User: The target is a DUF1553 domain-containing protein from Acidobacteriota, possibly a single domain of it: MNDTQFFEAARVLAEQAYWAASDGNGRIDFLSRRLLSRFLDDKEREIAVRAYQDYLRYYDANPRDARKLLGTGEAPQNPRANAVETAALAMLANQMFNLDEVLTK

The starting nanobody, numbered sequentially along its chain, is: QVQLVESGGGLVQAGDSLRLSCAASGRITSDWYMGWFRQAPGKERERVASIFVGDGTTDYADSVKGRFTISRDNAKRTLYLQMNTLKPEDTAVYYCAASDPTGYYYWGQGTQVTVSS

Backbone model:
Amino acid sequence: MNDTQFFEAARVLAEQAYWAASDGNGRIDFLSRRLLSRFLDDKEREIAVRAYQDYLRYYDANPRDARKLLGTGEAPQNPRANAVETAALAMLANQMFNLDEVLTK
Amino acid sequence: QVQLVESGGGLVQAGDSLRLSCAASGRITSDWYMGWFRQAPGKERERVASIFVGDGTTDYADSVKGRFTISRDNAKRTLYLQMNTLKPEDTAVYYCAASDPTGYYYWGQGTQVTVSS
């Protein structure tokens, strides 16, 4: 999977997580089940929650960057209900994928 | 190719109930999500409730839990939102939405719900 296709997959998964749950822990669980085929342990969850909150804080302060992130790649134009949350989830999904790759190597 | 048409909005008083309907046409399969969003003037559109088409699993925003119920009639291809104990802060345009497995969204035109005190 090239970098563009990889990020498009992360964005798609972020959209699904946004639809599947209304709270951060539920969204984290959705992502971990899909990306890692398991739930996170307590240490991993603490890291994921902090990362998610950091991404939310960044994109809340930089909403143009959120829209730019979500508009990249070949995905169709799509009116986002909340670009900040979706961008944060996409970055979290990308980070989780890299974490699994590190842990399994 | 997917069209969504909302109905059932209106003006009601606090404490009243309304039932919104969304007629879906086109291909919606078991790996899709459907849901209701709302947008009040000057605010971002927010997700109110969702349902996974395949198994009927639902989720609700905290602000509507216990008051709103999402459901879907597979035979009629119709999505519903039962809104009970309505509050003035529920006033918004309500949108039916569907998301395919690639993350593409389909939106209805919206139906206005106004709740007066």

Reply: All the structures and binding effects discussed here are computed rather than measured.

User: What does Tyr33Phe do in the nanobody's CDR1, where the tyrosine rests against the target's Trp19 and Ala20?

Reply: Predicted affinity is about the same, so the starting design remains the reference. Phenylalanine touches the same two residues, although the binder's Asp59 loses contact with Ala20. The ring probably matters more here than the hydroxyl.

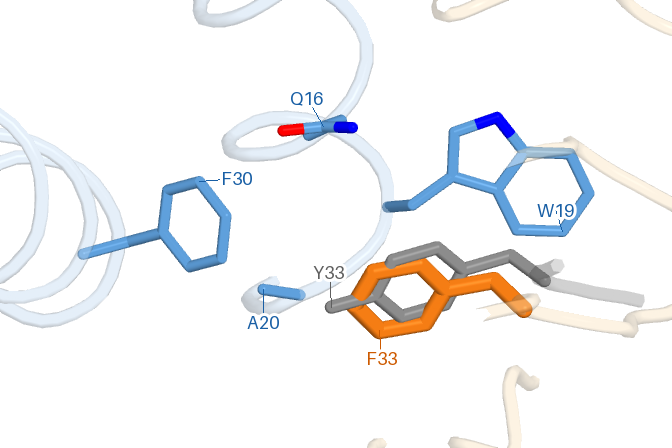
Tyr33Phe near the target's Gln16, Trp19, Ala20 and Phe30, with the old side chain gray, the new one orange and target residues blue. The close-ups each come from a single predicted structure, whose polar contacts are dashed; only those that persist from model to model count as bonds in the text.

User: What about Ser50Ala/Gly103Pro? In CDR2, Ser50 touches the target's Trp19 and hydrogen-bonds to its backbone, while in CDR3 the Gly103 backbone bonds to the target's Asn78.

Reply: The pair is computed to be roughly neutral and is not kept. Both hydrogen bonds go, but Ala50 still touches Trp19, and Pro103 meets the target's Glu15. The new packing may offset the lost bonds, though the two effects cannot be separated.

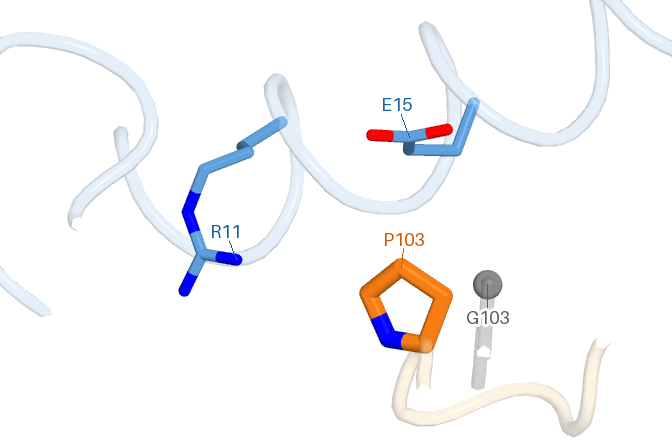
Gly103Pro beside the target's Arg11 and Glu15.

User: Ser50Asp/Asp59Glu changes that serine along with CDR2's Asp59, which touches the target's Ala20 and Ala21 and hydrogen-bonds to the backbone and side chain of Ser22. How does it fare?

Reply: This design is predicted to weaken binding sharply and is dropped. No reliable complex emerges. A carboxylate may be poorly suited to a spot beside Trp19's backbone, or the longer glutamate may overshoot Ser22.

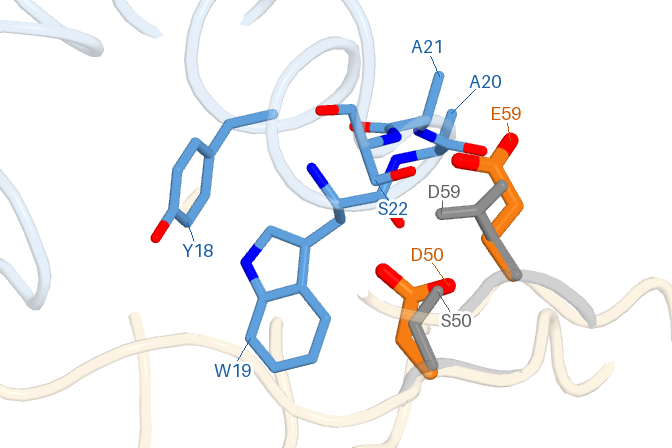
Ser50Asp/Asp59Glu overlaid on the reference, with the target's Tyr18, Trp19, Ala20, Ala21 and Ser22.

User: And Gly103Ala alone, replacing the glycine whose backbone bonds to the target's Asn78?

Reply: Predicted affinity is higher, and this design becomes the reference. The bond to Asn78 disappears, but alanine settles against Val12 and Glu15 on a target helix. Its methyl probably fills a small gap, and may also steady CDR3, since alanine is less flexible than glycine.

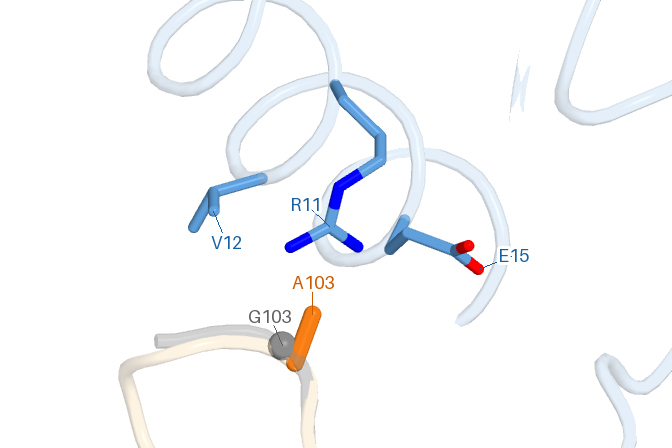
Gly103Ala with the target's Arg11, Val12 and Glu15.

User: What happens with Thr29Ser/Phe52Tyr, in CDR1 and CDR2? Neither original residue touches the target consistently.

Reply: Predicted binding hardly changes, and the reference stays. The replacements make no lasting contact either, so these conservative swaps seem to fall outside the interface.

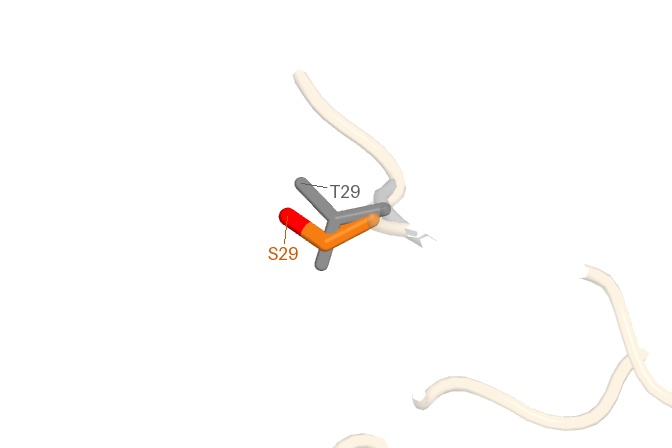
Thr29Ser, with no target residue near enough to be drawn.

User: How does Tyr33Trp compare with the tyrosine lying against the target's Trp19 and Ala20?

Reply: It is computed to be neither favorable nor unfavorable, and is set aside. Tryptophan keeps both partners, while the binder's Ala97 loses touch with Trp19. There appears to be room for a larger ring, but it finds no new partner.

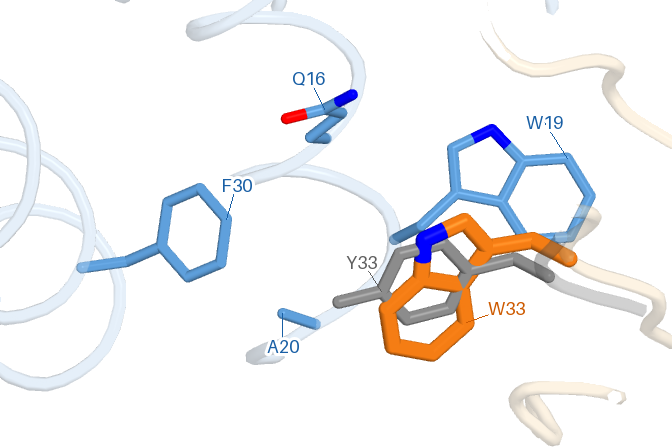
Tyr33Trp among the target's Gln16, Trp19, Ala20 and Phe30.

User: In the reference, CDR3's Tyr104 leans on the target's Asn78. What does Tyr104Ser do?

Reply: It leaves predicted affinity about level, so tyrosine stays. Serine has no consistent contact with the target, which suggests that the ring's contact with this loop contributes little.

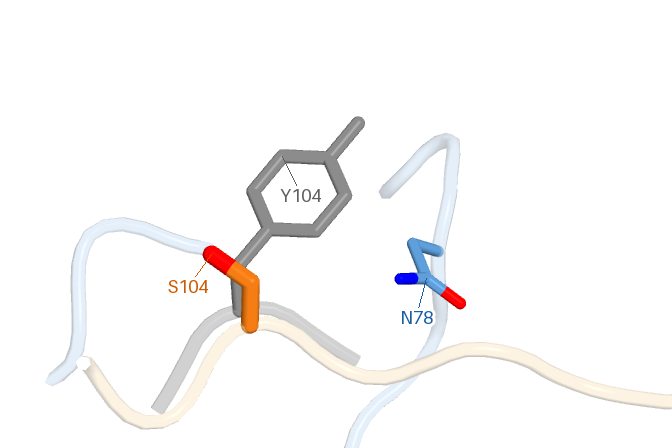
Tyr104Ser beside the target's Asn78.

User: Gly35 in CDR1 only grazes the target's Trp19. What is the effect of Gly35Asp?

Reply: The swap is computed to be strongly unfavorable and is discarded. The nanobody has no dependable placement on the target. Having no side chain, glycine probably leaves room for the Trp19 ring, whereas aspartate would crowd that space and bury a charge.

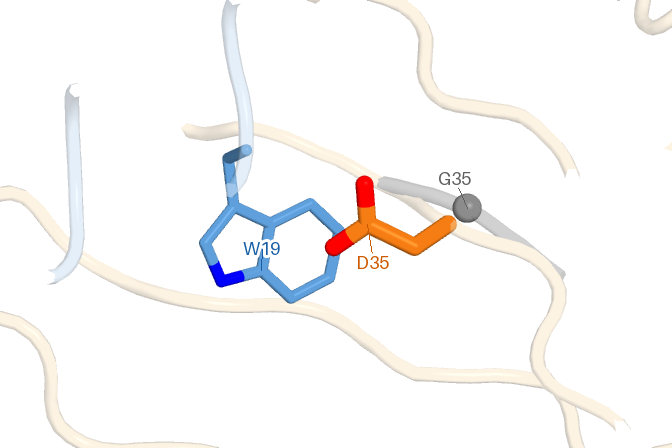
Gly35Asp overlaid on the reference, next to the target's Trp19.

User: What of Ala97Met/Tyr106Trp in CDR3? Ala97 sits against the target's Trp19, and Tyr106 just brushes its Asn78.

Reply: Predicted affinity is much lower, so neither swap is kept. The model cannot settle on a bound arrangement. Methionine may intrude on the space Trp19 occupies, but the bulkier residue at 106 could also be responsible.

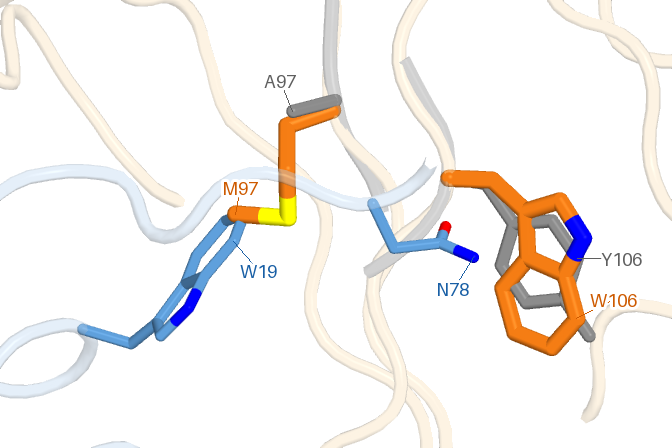
Ala97Met/Tyr106Trp overlaid on the reference, with the target's Trp19 and Asn78.

User: Ala103 lies against the target's Val12 and Glu15. How does Ala103Leu turn out?

Reply: Leucine is predicted to weaken binding greatly, and alanine remains. No trustworthy complex is found. The gap against the helix is probably shallow, with space for a methyl or a compact proline ring but not a longer, branched chain.

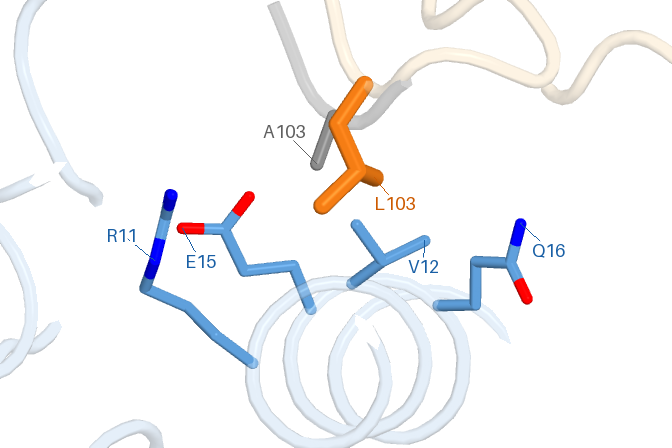
Ala103Leu with the target's Arg11, Val12, Glu15 and Gln16.

User: And Asp59Trp, replacing the aspartate that touches the target's Ala20 and Ala21 and hydrogen-bonds to Ser22?

Reply: This is computed to be highly unfavorable, and the reference holds. The binding geometry becomes uncertain. Tryptophan cannot accept hydrogen bonds as a carboxylate does, and it may be too large for this loop. Together with the design containing Glu59, this hints that a short acceptor fits best.

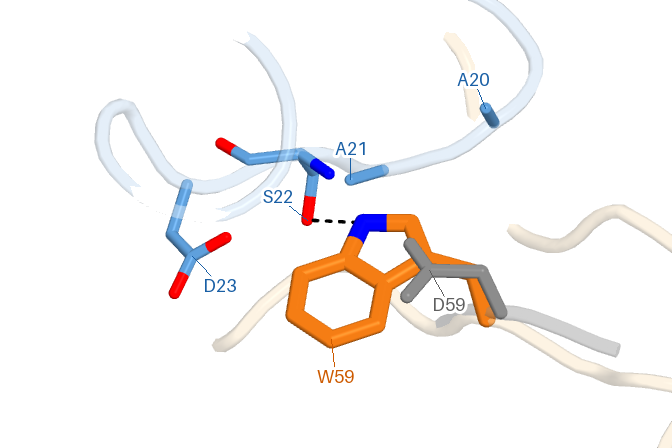
Asp59Trp near the target's Ala20, Ala21, Ser22 and Asp23.

User: What does Tyr33Phe do now that Ala103 is present? The tyrosine still contacts the target's Trp19 and Ala20.

Reply: Predicted affinity is again essentially unchanged, so Tyr33 stays. Phenylalanine keeps both contacts and reaches the target's Gln16, while the binder's Trp107 stops resting against the target's Pro79. All three aromatic residues seem to serve similarly at position 33.

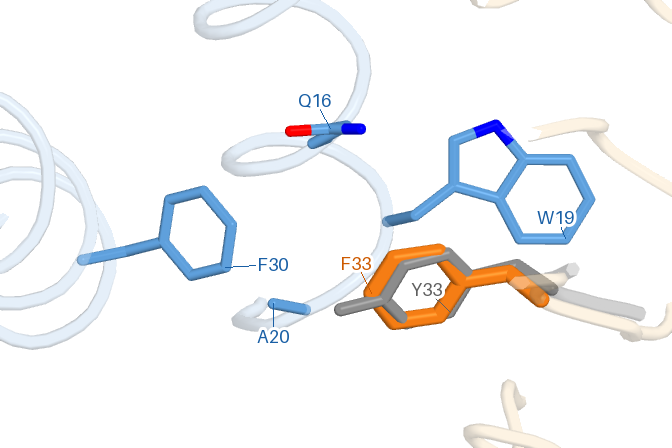
Tyr33Phe in the design carrying Ala103, with the target's Gln16, Trp19, Ala20 and Phe30.

User: How about Thr57Ser/Ser99Leu? Thr57 in CDR2 has no regular target contact, and Ser99 in CDR3 touches the target's Trp19.

Reply: The pair is predicted to strengthen binding substantially and becomes the reference. Leu99 spans the target's Glu15, Gln16 and Trp19, while Ser57 stays clear of the interface. The binder's Tyr33 gains contact with Gln16 and its Tyr105 with the target's Arg80, though its Pro101 loses a backbone hydrogen bond to Gln16.

Leucine is the likelier contributor, since it can cover the tryptophan ring and the nonpolar stems of the two neighboring side chains. No design isolates it, however.

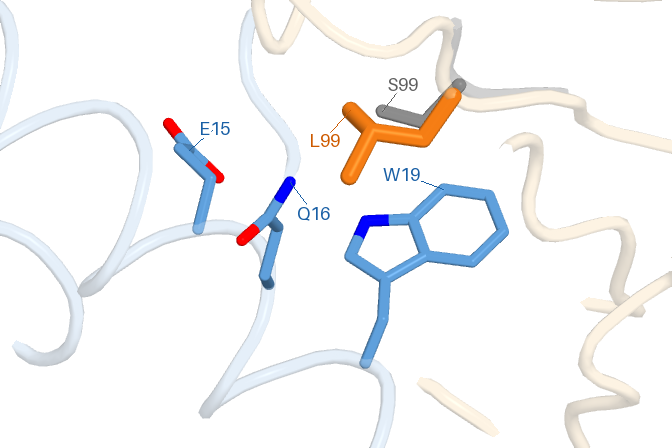
Ser99Leu against the target's Glu15, Gln16 and Trp19.

User: What follows from Ser50Arg/Leu99Glu? Ser50 touches the target's Trp19 and bonds to its backbone, and Leu99 covers Glu15, Gln16 and Trp19.

Reply: Predicted affinity is far lower, and both swaps are left behind. No well-defined complex forms in the model. Arginine may not fit where serine or alanine does, and glutamate would replace nonpolar packing with a negative charge beside Glu15. Either could account for the result.

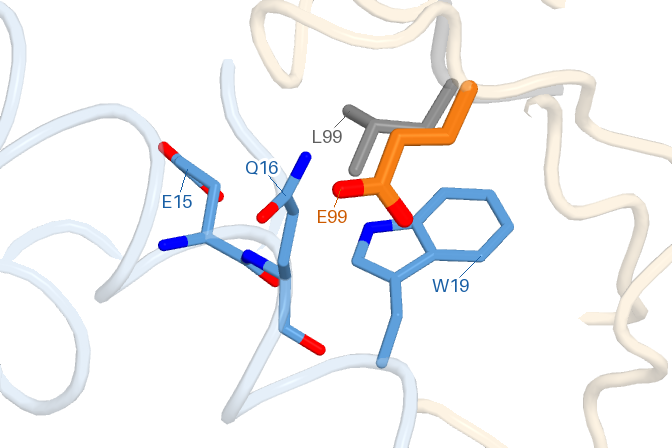
Leu99Glu overlaid on the reference, with the target's Glu15, Gln16 and Trp19.

User: And Leu99Arg/Tyr104Val, changing the leucine on the target's Glu15, Gln16 and Trp19 and the tyrosine on its Asn78?

Reply: The combination is computed to be very unfavorable and is not adopted. The prediction gives no convincing placement, even though arginine could in principle pair with Glu15. Serine is tolerated at 104 in an earlier design, so suspicion falls on the long, charged residue at 99, but valine's effect on the loop cannot be excluded.

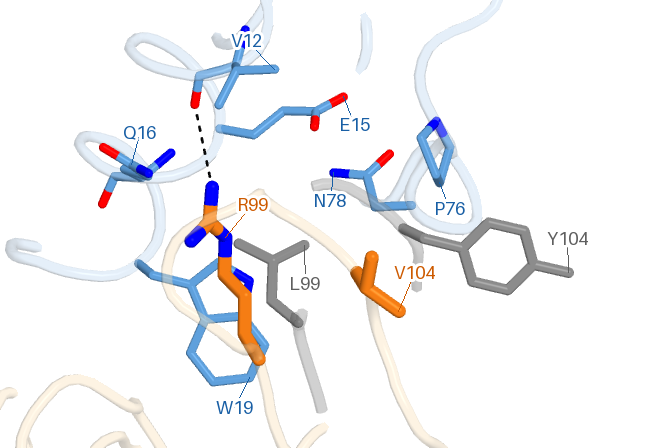
Leu99Arg/Tyr104Val with the target's Val12, Glu15, Gln16, Trp19, Pro76 and Asn78.

User: What does Gly35Val do, at the glycine that lightly touches the target's Trp19?

Reply: It is predicted to weaken binding severely, so glycine is retained. As with aspartate, the model finds no reliable way to seat the nanobody. Valine is uncharged, which points to lack of room as the shared problem.

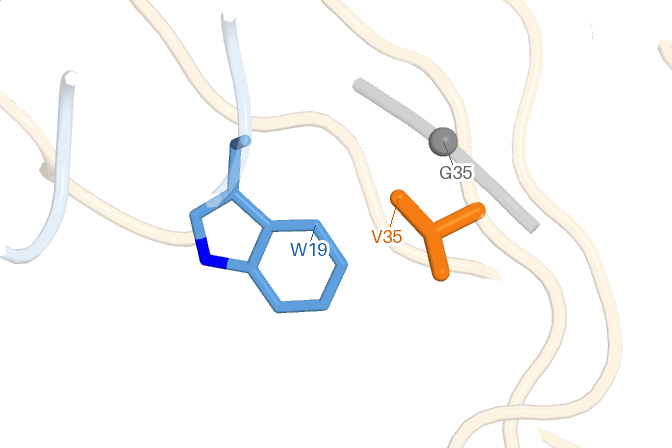
Gly35Val next to the target's Trp19.

User: How does Ala103Tyr fare, in place of the methyl against the target's Val12 and Glu15?

Reply: Predicted affinity is much lower, and the reference is unchanged. Tyrosine touches the target's Arg11 and Glu15 and hydrogen-bonds to Glu15, but gives up Val12. Elsewhere in the binder, Leu99 loses Gln16, Tyr105 loses Arg80, and Thr102 loses its backbone bond to Arg11. The large ring probably displaces CDR3, at a cost the new hydrogen bond cannot repay.

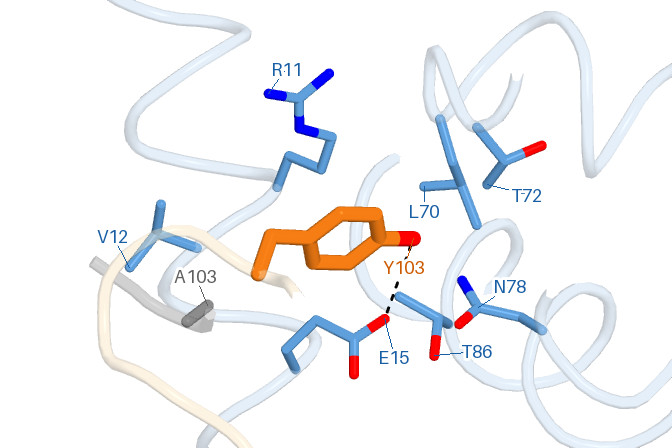
Ala103Tyr among the target's Arg11, Val12, Glu15, Leu70, Thr72, Asn78 and Thr86.

User: Which design comes out best overall?

Reply: It carries Thr57Ser/Ser99Leu/Gly103Ala. Its predicted affinity is much higher than the starting nanobody's, although confidence in the modelled interface is only moderate.

Its sequence is: QVQLVESGGGLVQAGDSLRLSCAASGRITSDWYMGWFRQAPGKERERVASIFVGDGSTDYADSVKGRFTISRDNAKRTLYLQMNTLKPEDTAVYYCAALDPTAYYYWGQGTQVTVSS

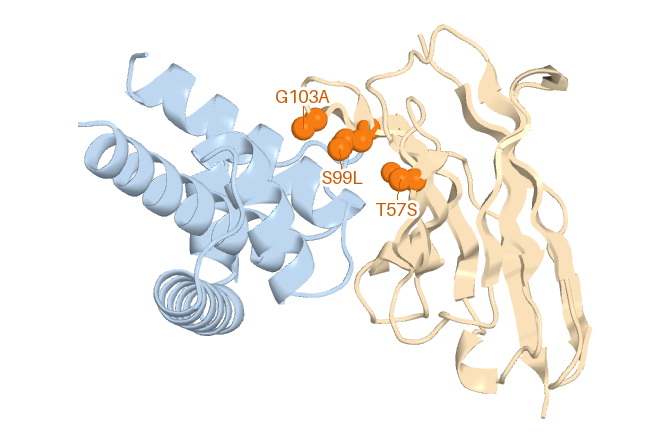
The final complex, with the target pale blue, the binder pale orange and side chains that differ from the start as orange spheres.

User: What does this target want from a binder?

Reply: The predictions favor a close fit around the target's Trp19 and along its helix. The binder surrounds that tryptophan with Tyr33, Phe37, Arg47, Ser50, Ala97, Leu99 and Tyr105. The preferred pattern is an aromatic ring at 33, glycine at 35 and probably small residues at 50 and 97. Nonpolar leucine at 99 appears to suit Glu15, Gln16 and Trp19, and alanine does best at 103, against Val12 and Glu15.

Polar contacts frame this core. The binder's Asp59, apparently best kept short and able to accept hydrogen bonds, joins the Tyr60 backbone in holding the target's Ser22. Its Arg47 bonds to the backbone of Tyr18 and Ala21, Tyr105 to Glu15 and Trp19, and Trp107 to the Pro79 backbone, though no swap tests these three binder positions. Positions 29, 52 and 57 make no consistent contact, and the ring at 104 seems dispensable.

The predictions argue against bulk at 35, 59 and 103 and, less certainly because the swaps come in pairs, against bulk at 97 and charge at 50 or 99.